# Side-chain replacements in a minibinder against a DUF960 family protein

The target is a DUF960 family protein from Ruminococcus flavefaciens, and the sequence used here may represent a single domain of it.

Target sequence: MVTKNNYISRGVDLSIPRELQLFIWRCMENLPELHDDVQIFELKQKGKLQRITHRTVEPDYRRNYDLSMEDPITQKIYVVEQKDFSTMLLASEA

Starting minibinder, 69 residues: MRRYIRLVERFARTLRGPSDEDFRRIRRLLARLRRYADDPNSEAADRYFARLHRLVRRFPGSDEIVPRR

Modelled complex:
Amino acid sequence: MVTKNNYISRGVDLSIPRELQLFIWRCMENLPELHDDVQIFELKQKGKLQRITHRTVEPDYRRNYDLSMEDPITQKIYVVEQKDFSTMLLASEA
Amino acid sequence: MRRYIRLVERFARTLRGPSDEDFRRIRRLLARLRRYADDPNSEAADRYFARLHRLVRRFPGSDEIVPRR
Repeated sequence: MVTKNNYISRGVDLSIPRELQLFIWRCMENLPELHDDVQIFELKQKGKLQRITHRTVEPDYRRNYDLSMEDPITQKIYVVEQKDFSTMLLASEA
Repeated sequence: MRRYIRLVERFARTLRGPSDEDFRRIRRLLARLRRYADDPNSEAADRYFARLHRLVRRFPGSDEIVPRR
């Protein structure tokens, strides 16, 4: 079950394209019932492709996605789950 | 990361109820995370942040530590 409320930080709102935000939230929707409270998304340019690495610490998990994007970006994002909401923020904003 | 560290330190001073071990673990994780405060790209920073969040979220008032829009 996905948390009831989803929030994004100002840095995410200003710097992360909506398409990538939606992709990340979709990854959150597909999480197994038992999962880490912090989900890490590393965004990197790979030529004309947007590489996204989805990681967690416990369990130690890593999965890569390559998406076709007009303007790939480099950024690290956390999605932090709390009791009644989840927040997407830049790791630098934490 | 510096904001999170500062807020957790302030939060920890006001806590009542954590076991001595929980408090010691919070302090240890803060010290380790502080080493990476200016390097958010570090995987070690990710590890200490995630562990500290898991521990801190169990206590009342912790919702204020992570920014919301």

The site lies mostly on the target's strands, where V38, I40, Y78 and V80 offer a nonpolar surface, accompanied by basic R55 and K76 and acidic D36, D37 and E58. The starting binder lays its third helix across this surface, while its C-terminal tail reaches target Y7, F85 and L89 and its N-terminus meets target A94.

All structures and effects reported here are computed predictions, not measurements. Replacements always refer to the binder, and each design is compared with the baseline, the best design up to that point.

1. Y4F/R68P alters Y4, which rests against target A94 from the first helix, and R68, a tail residue lying on target Y7 and F85. Predicted affinity rises, and this design becomes the baseline. F4 makes a backbone hydrogen bond with A94, and P68 keeps both aromatic partners. Proline may help by stiffening the tail, although the two replacements cannot be credited separately.

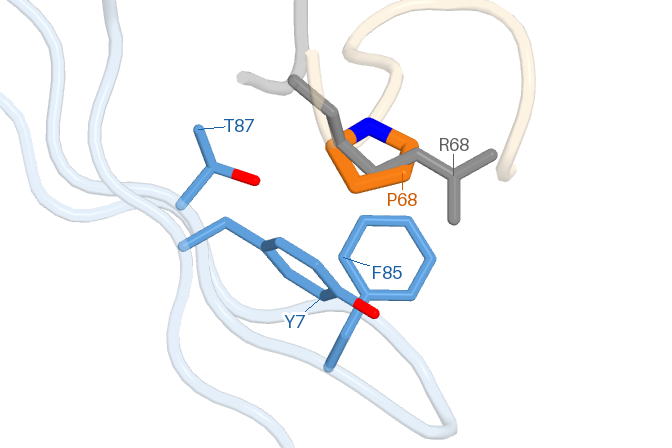
R68P beside target Y7, F85 and T87, with the old side chain in gray, the new one in orange and target residues in blue. In every panel, a dashed line is a polar contact in that particular model; the text follows the consensus of the predictions, so the two can differ.

2. F4I/P68K revisits both positions, where F4 bonds to the backbone of target A94 and P68 contacts target Y7 and F85. The binder is predicted to hold the target more loosely than the baseline does. I4 only grazes A94, and K68 retains F85 alone. Either a less snug first helix or a more flexible tail could be responsible.

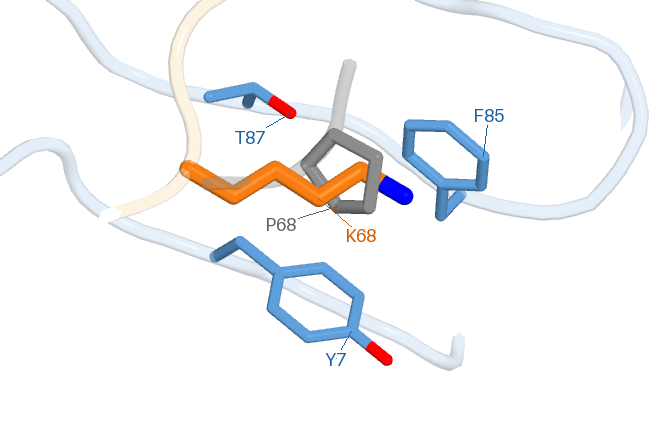
P68K with target Y7, F85 and T87.

3. D46N/R47L changes the third helix. D46 forms salt bridges with target R55 and K76, hydrogen-bonds to Y78 and contacts I40, whereas R47 only brushes target V57. The pair produces a large loss in predicted binding, and the binder can no longer be placed reliably. Asparagine has nearly the shape of aspartate but no charge, so loss of the salt bridges is the likeliest cause, though R47L may contribute.

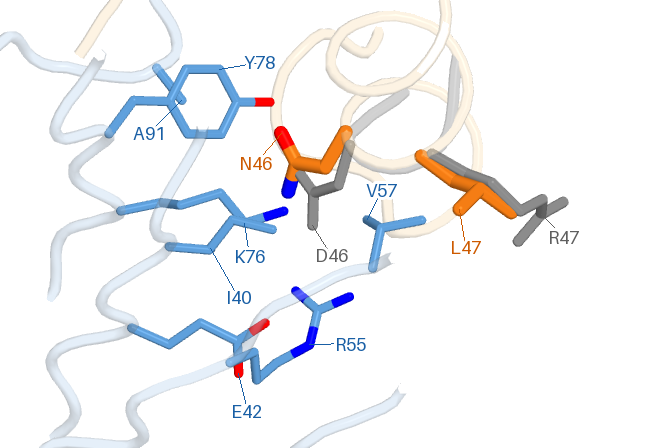
D46N/R47L laid onto the earlier design's pose, with target I40, R55, V57, K76 and Y78.

4. R3Q/F49L replaces R3, marginally in contact with target A94, and F49, which sits on target V38, Y78, V80 and A94 from the third helix. The result is a large predicted affinity loss, with no dependable bound arrangement. Leucine is also hydrophobic, but probably cannot cover this patch as a broad ring does. The share due to R3Q is unknown.

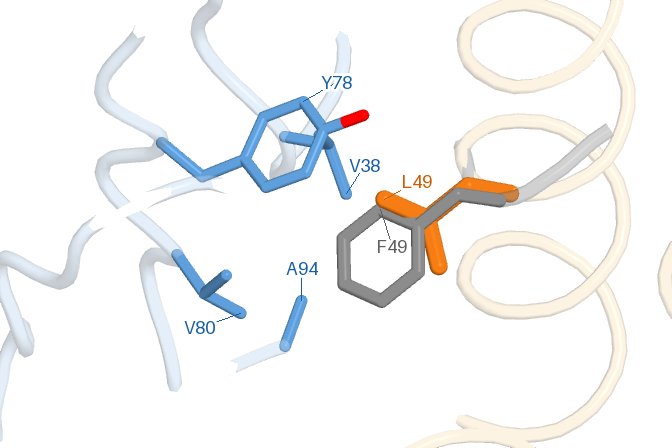
F49L with target V38, Y78, V80 and A94.

5. F4Y/R13D restores tyrosine in place of F4, the backbone partner of target A94, and reverses the charge of R13, a first-helix residue without a stable target contact. Predicted affinity falls. Y4 scarcely reaches A94, and D13 makes no lasting contact. Together with the first two designs, this is consistent with a preference for phenylalanine, although position 4 never changes alone.

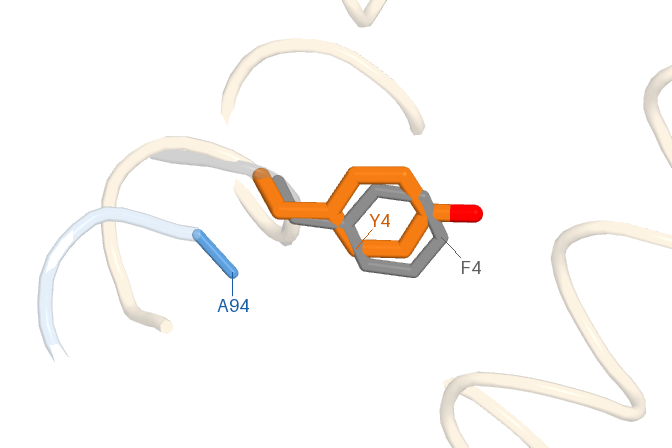
F4Y beside target A94.

6. D46E/R54E lengthens the acid that pairs with target R55 and K76 and reverses the charge of R54, which bridges from the third helix to target D36 and E58. The modelled binder holds on far more loosely than the baseline, and its placement becomes uncertain. E54 would plausibly be repelled by the acidic loops, and E46 may overshoot its partners despite keeping the charge.

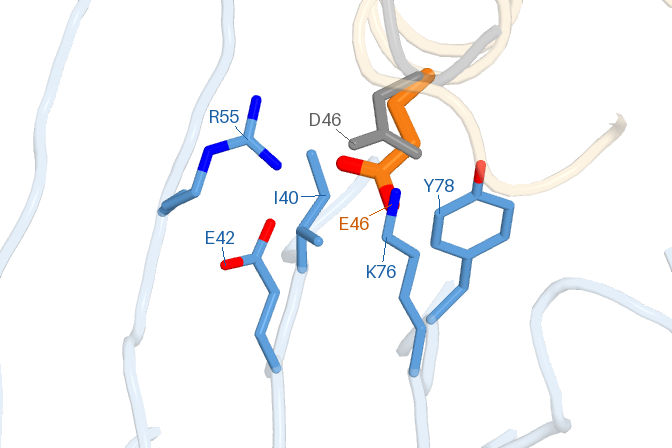
D46E superposed on the earlier design's pose, with target I40, E42, R55, K76 and Y78.

7. R2K/R57M exchanges R2, which skims target A94, and R57, which forms a salt bridge from the third helix to target D37. The pair produces a gain in predicted binding and is carried forward. K2 and M57 touch those partners only lightly, but the tail shifts: binder I65 gains a backbone hydrogen bond to target Q82, and binder P67 settles on target V80 and T87. This seating may outweigh the salt bridge, since ion pairs exposed to water often contribute little.

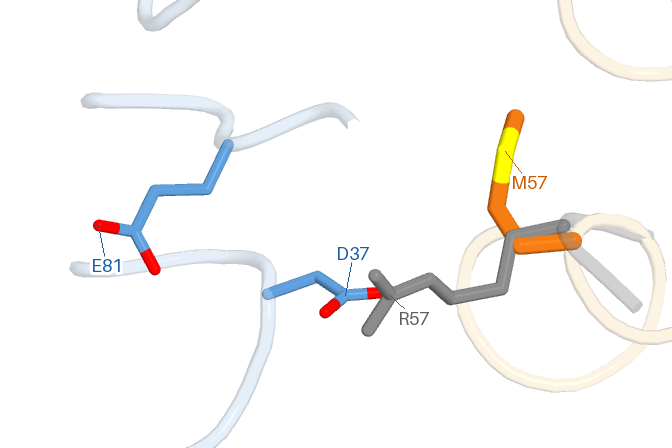
R57M with target D37 and E81.

8. I65L/P68R alters two tail residues, I65 with its backbone bond to target Q82, and P68, which now lies on target L89 and E93. The prediction is an affinity loss. L65 has no persistent contact, R68 returns to target Y7 and F85, and binder P67 leaves target V80 and T87. The tail appears to slip back toward its earlier arrangement.

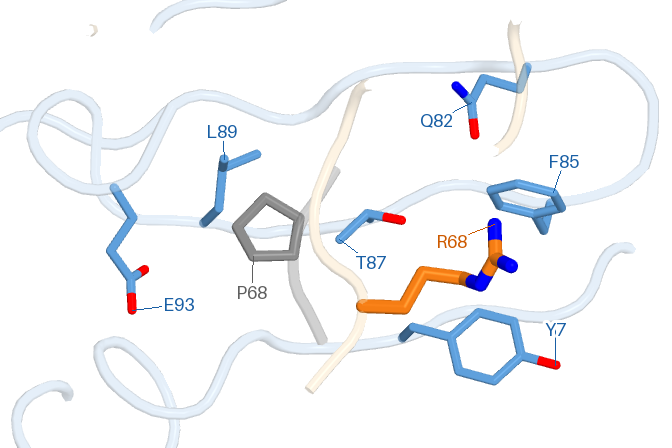
P68R among target Y7, F85, L89 and E93.

9. N41F/P68A replaces N41, a loop residue with a backbone hydrogen bond to target K76, and the proline on target L89 and E93. Predicted affinity falls sharply. F41 spreads over target E42, K44, T74, Q75 and K76, but binder P40 loses target A91 and S92, and A68 only grazes target Y7 and T87. The added surface apparently cannot compensate for a displaced loop, a loosened tail, or both.

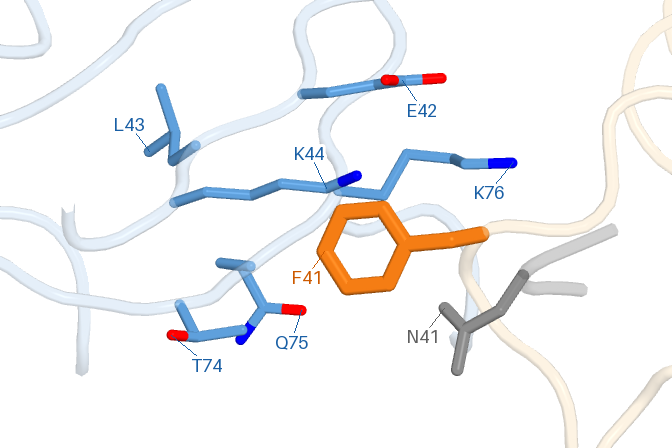
N41F with target E42, K44, T74, Q75 and K76.

10. E64P/V66I changes two tail residues: E64 has no regular partner, and V66 just reaches target Q82. The binder is expected to hold on more loosely than the baseline. P64 meets target F85, and I66 contacts target V80 and L89 with a backbone bond to Q82, but binder P67 loses target V80, T87 and L89. The new contacts seem to come at the expense of more useful ones.

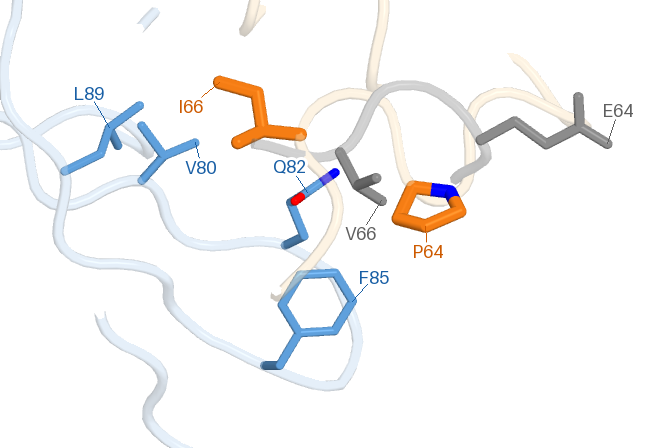
E64P/V66I with target V80, Q82, F85 and L89.

11. R51F/I65L replaces R51, a third-helix residue at the edge of target V57, and I65, the backbone partner of target Q82. The pair produces a large loss in computed binding and leaves no reliable complex to inspect. Design 8 contains I65L and suffers less, which casts suspicion on R51F, but the slight contact made by R51 does not explain the result.

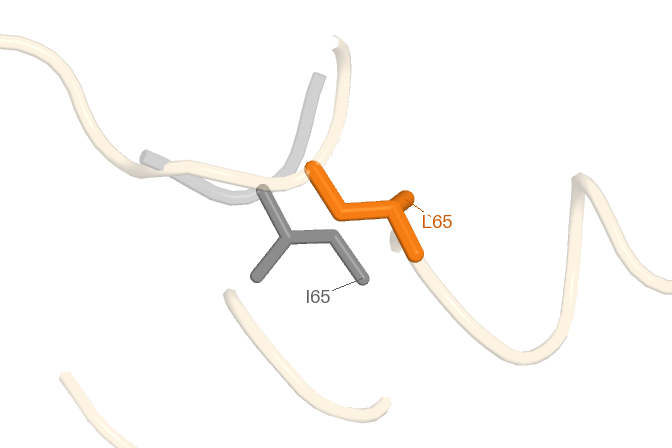
I65L laid onto the earlier design's pose, with no target residue near enough to be drawn.

12. M1F/E64V/R69Q changes both ends of the binder, where M1 rests on target Y78, E64 lacks a steady partner and R69 lies against target Y7. A predicted affinity gain follows, and all three replacements enter the baseline. F1 spans target Y78 and A94, V64 remains unengaged, and Q69 keeps Y7 while hydrogen-bonding to target T87. The broader ring and the new bond are both plausible contributors, though neither is isolated.

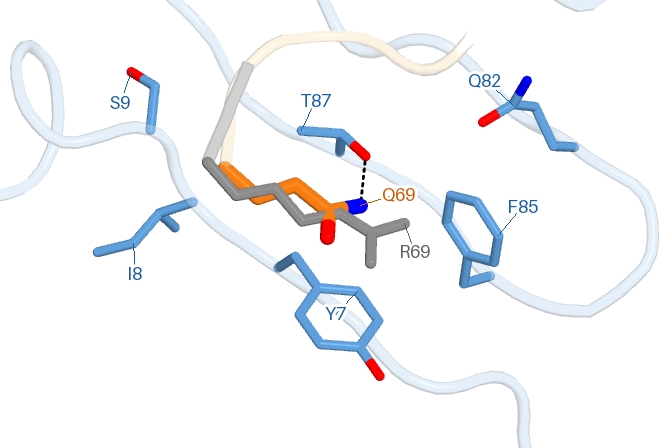
R69Q with target Y7, S9, F85 and T87.

13. M57R/S62D/P68R replaces M57, in light contact with target D37 and Q82, the unengaged loop residue S62, and P68 on target L89 and E93. Predicted affinity drops steeply. R57 recovers its salt bridge to D37, but R68 merely brushes target S9, and binder P67 leaves target V80 and L89. The ion pair apparently cannot make up for an unseated tail.

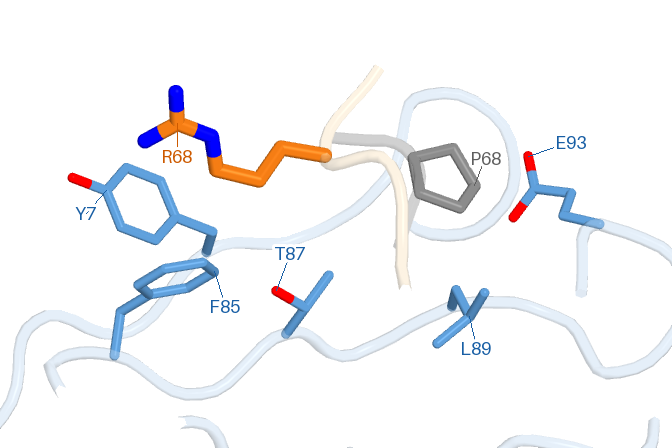
P68R with target Y7, F85, T87, L89 and E93.

14. M57R/P68R makes the same two reversions, near target D37 and on target L89 and E93, while retaining binder S62. The predicted hold is again far looser than the baseline's, so the loss does not require S62D. R57 pairs with D37, and R68 hydrogen-bonds to target Y7 and lies on F85. However, binder I65 loses target Q82 and binder P67 loses target V80, which again suggests that tail placement matters more than added polar contacts.

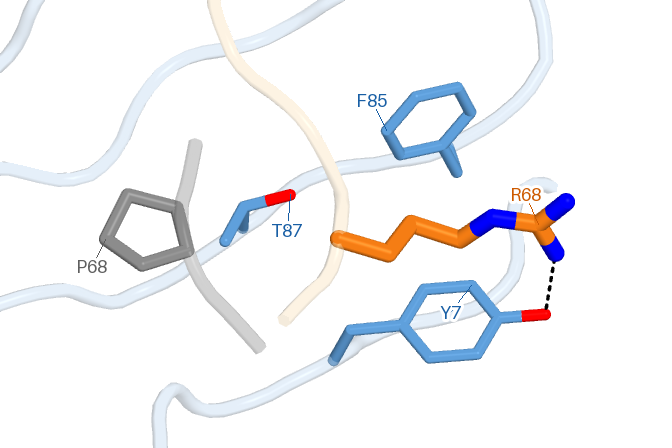
P68R with target Y7, F85 and T87, the old binder laid onto the new pose.

15. M57R/V66I/P68R combines those reversions with a replacement of V66, which in this baseline rests on target F85. The combination produces a loss in predicted binding, though a smaller one than in design 14. I66 contacts target V80, Q82 and T87, partly covering surface that binder P67 vacates. Isoleucine may thus cushion a tail that is already displaced, whereas in design 10 it may compete with a seated P67.

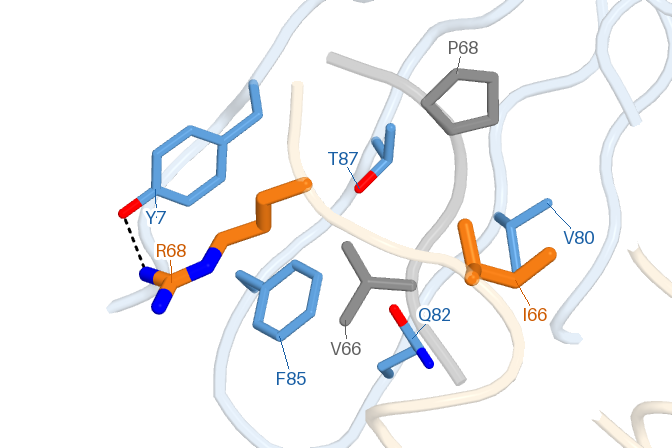
V66I/P68R with target Y7, V80, Q82, F85 and T87, the old binder laid onto the new pose.

16. P40D/P68Y removes two prolines. P40 sits in a loop against target A91 and S92, with a backbone bond to K76, and P68 contacts target L89 and E93. The outcome is a large predicted affinity loss. D40 makes no stable contact, while Y68 hydrogen-bonds to the backbone of target I8 and touches S9, T87 and L89. Loss of the loop's foothold probably contributes, as may the contacts given up by binder V66, P67 and Q69.

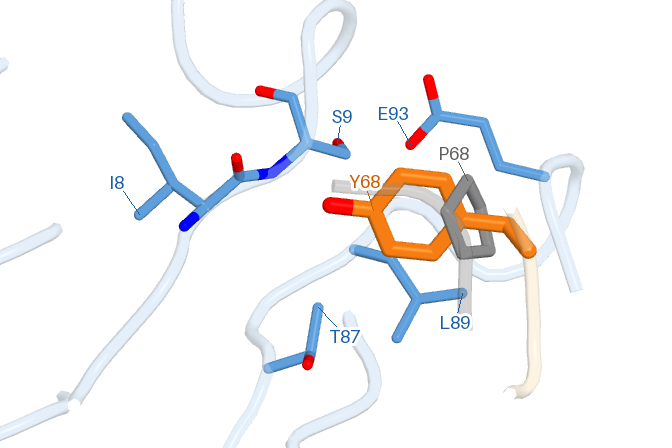
P68Y with target I8, S9, T87, L89 and E93.

17. H53F/M57R alters H53, which hydrogen-bonds to target D37 and lies on V38 and V80, together with its lightly engaged third-helix neighbor M57. Predicted affinity falls greatly. F53 contacts target D37, V38, V80 and Q82, and R57 restores its salt bridge, but the tail loses contacts with target Q82, T87 and L89. Phenylalanine cannot supply the hydrogen bond, although M57R could also account for the loss.

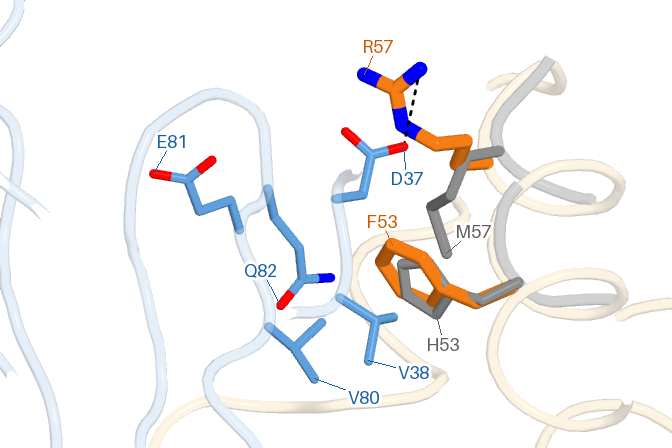
H53F/M57R with target D37, V38, V80, E81 and Q82.

18. N41D/H53F replaces the same histidine, the partner of target D37, V38 and V80, along with N41, now only in glancing contact with target K76. The binder is predicted to hold on much more loosely than the baseline. D41 stays marginal, while F53 touches more of the target without bonding to D37, and the tail again sheds contacts. Two large losses sharing H53F suggest that this position needs a polar ring, though neither design tests it alone.

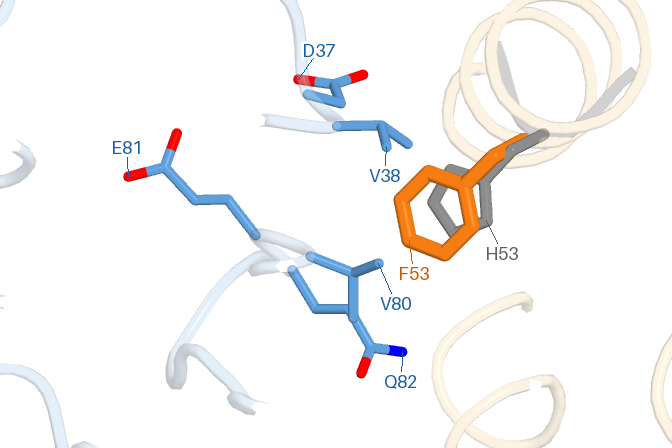
H53F with target D37, V38, V80, E81 and Q82.

The best design overall is design 12, which carries M1F/R2K/Y4F/R57M/E64V/R68P/R69Q. Its predicted binding is far better than that of the starting design, and its interface is modelled with confidence.

Final sequence: FKRFIRLVERFARTLRGPSDEDFRRIRRLLARLRRYADDPNSEAADRYFARLHRLVMRFPGSDVIVPPQ

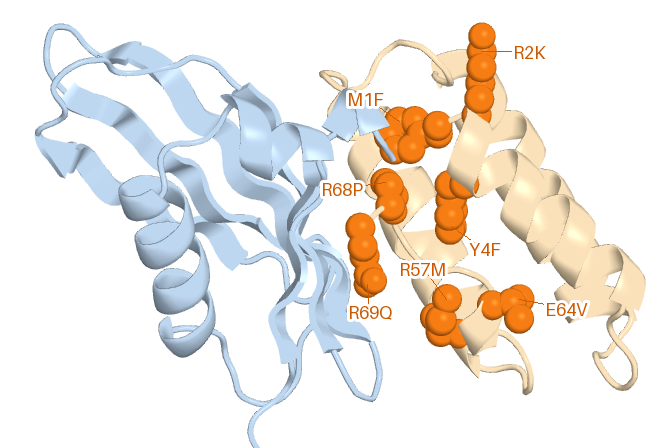
The final complex, with the target in pale blue, the binder in pale orange and side chains that differ from the start as orange spheres.

For this target, the predictions favor a helix that matches the site's mixed chemistry: a short acid at binder position 46 for target R55, K76 and Y78; an aromatic ring at 49 for target V38, Y78 and V80; a hydrogen-bonding ring at 53 for target D37; and a base at 54 for target D36. Around this helix, they favor binder P40 against target A91 and S92, phenylalanines at binder positions 1 and 4, and a closely seated tail. In that tail, I65 bonds through its backbone to target Q82, P67 and P68 cover target V80, T87, L89 and E93, and Q69 bonds to target T87.

Because the replacements come in groups, these preferences are inferences. The predictions argue against disturbing the charges at binder positions 46 and 54, shrinking F49, making H53 nonpolar, or returning arginine to both 57 and 68. They also disfavor new contacts that displace the binder's loop or tail from surface it already covers.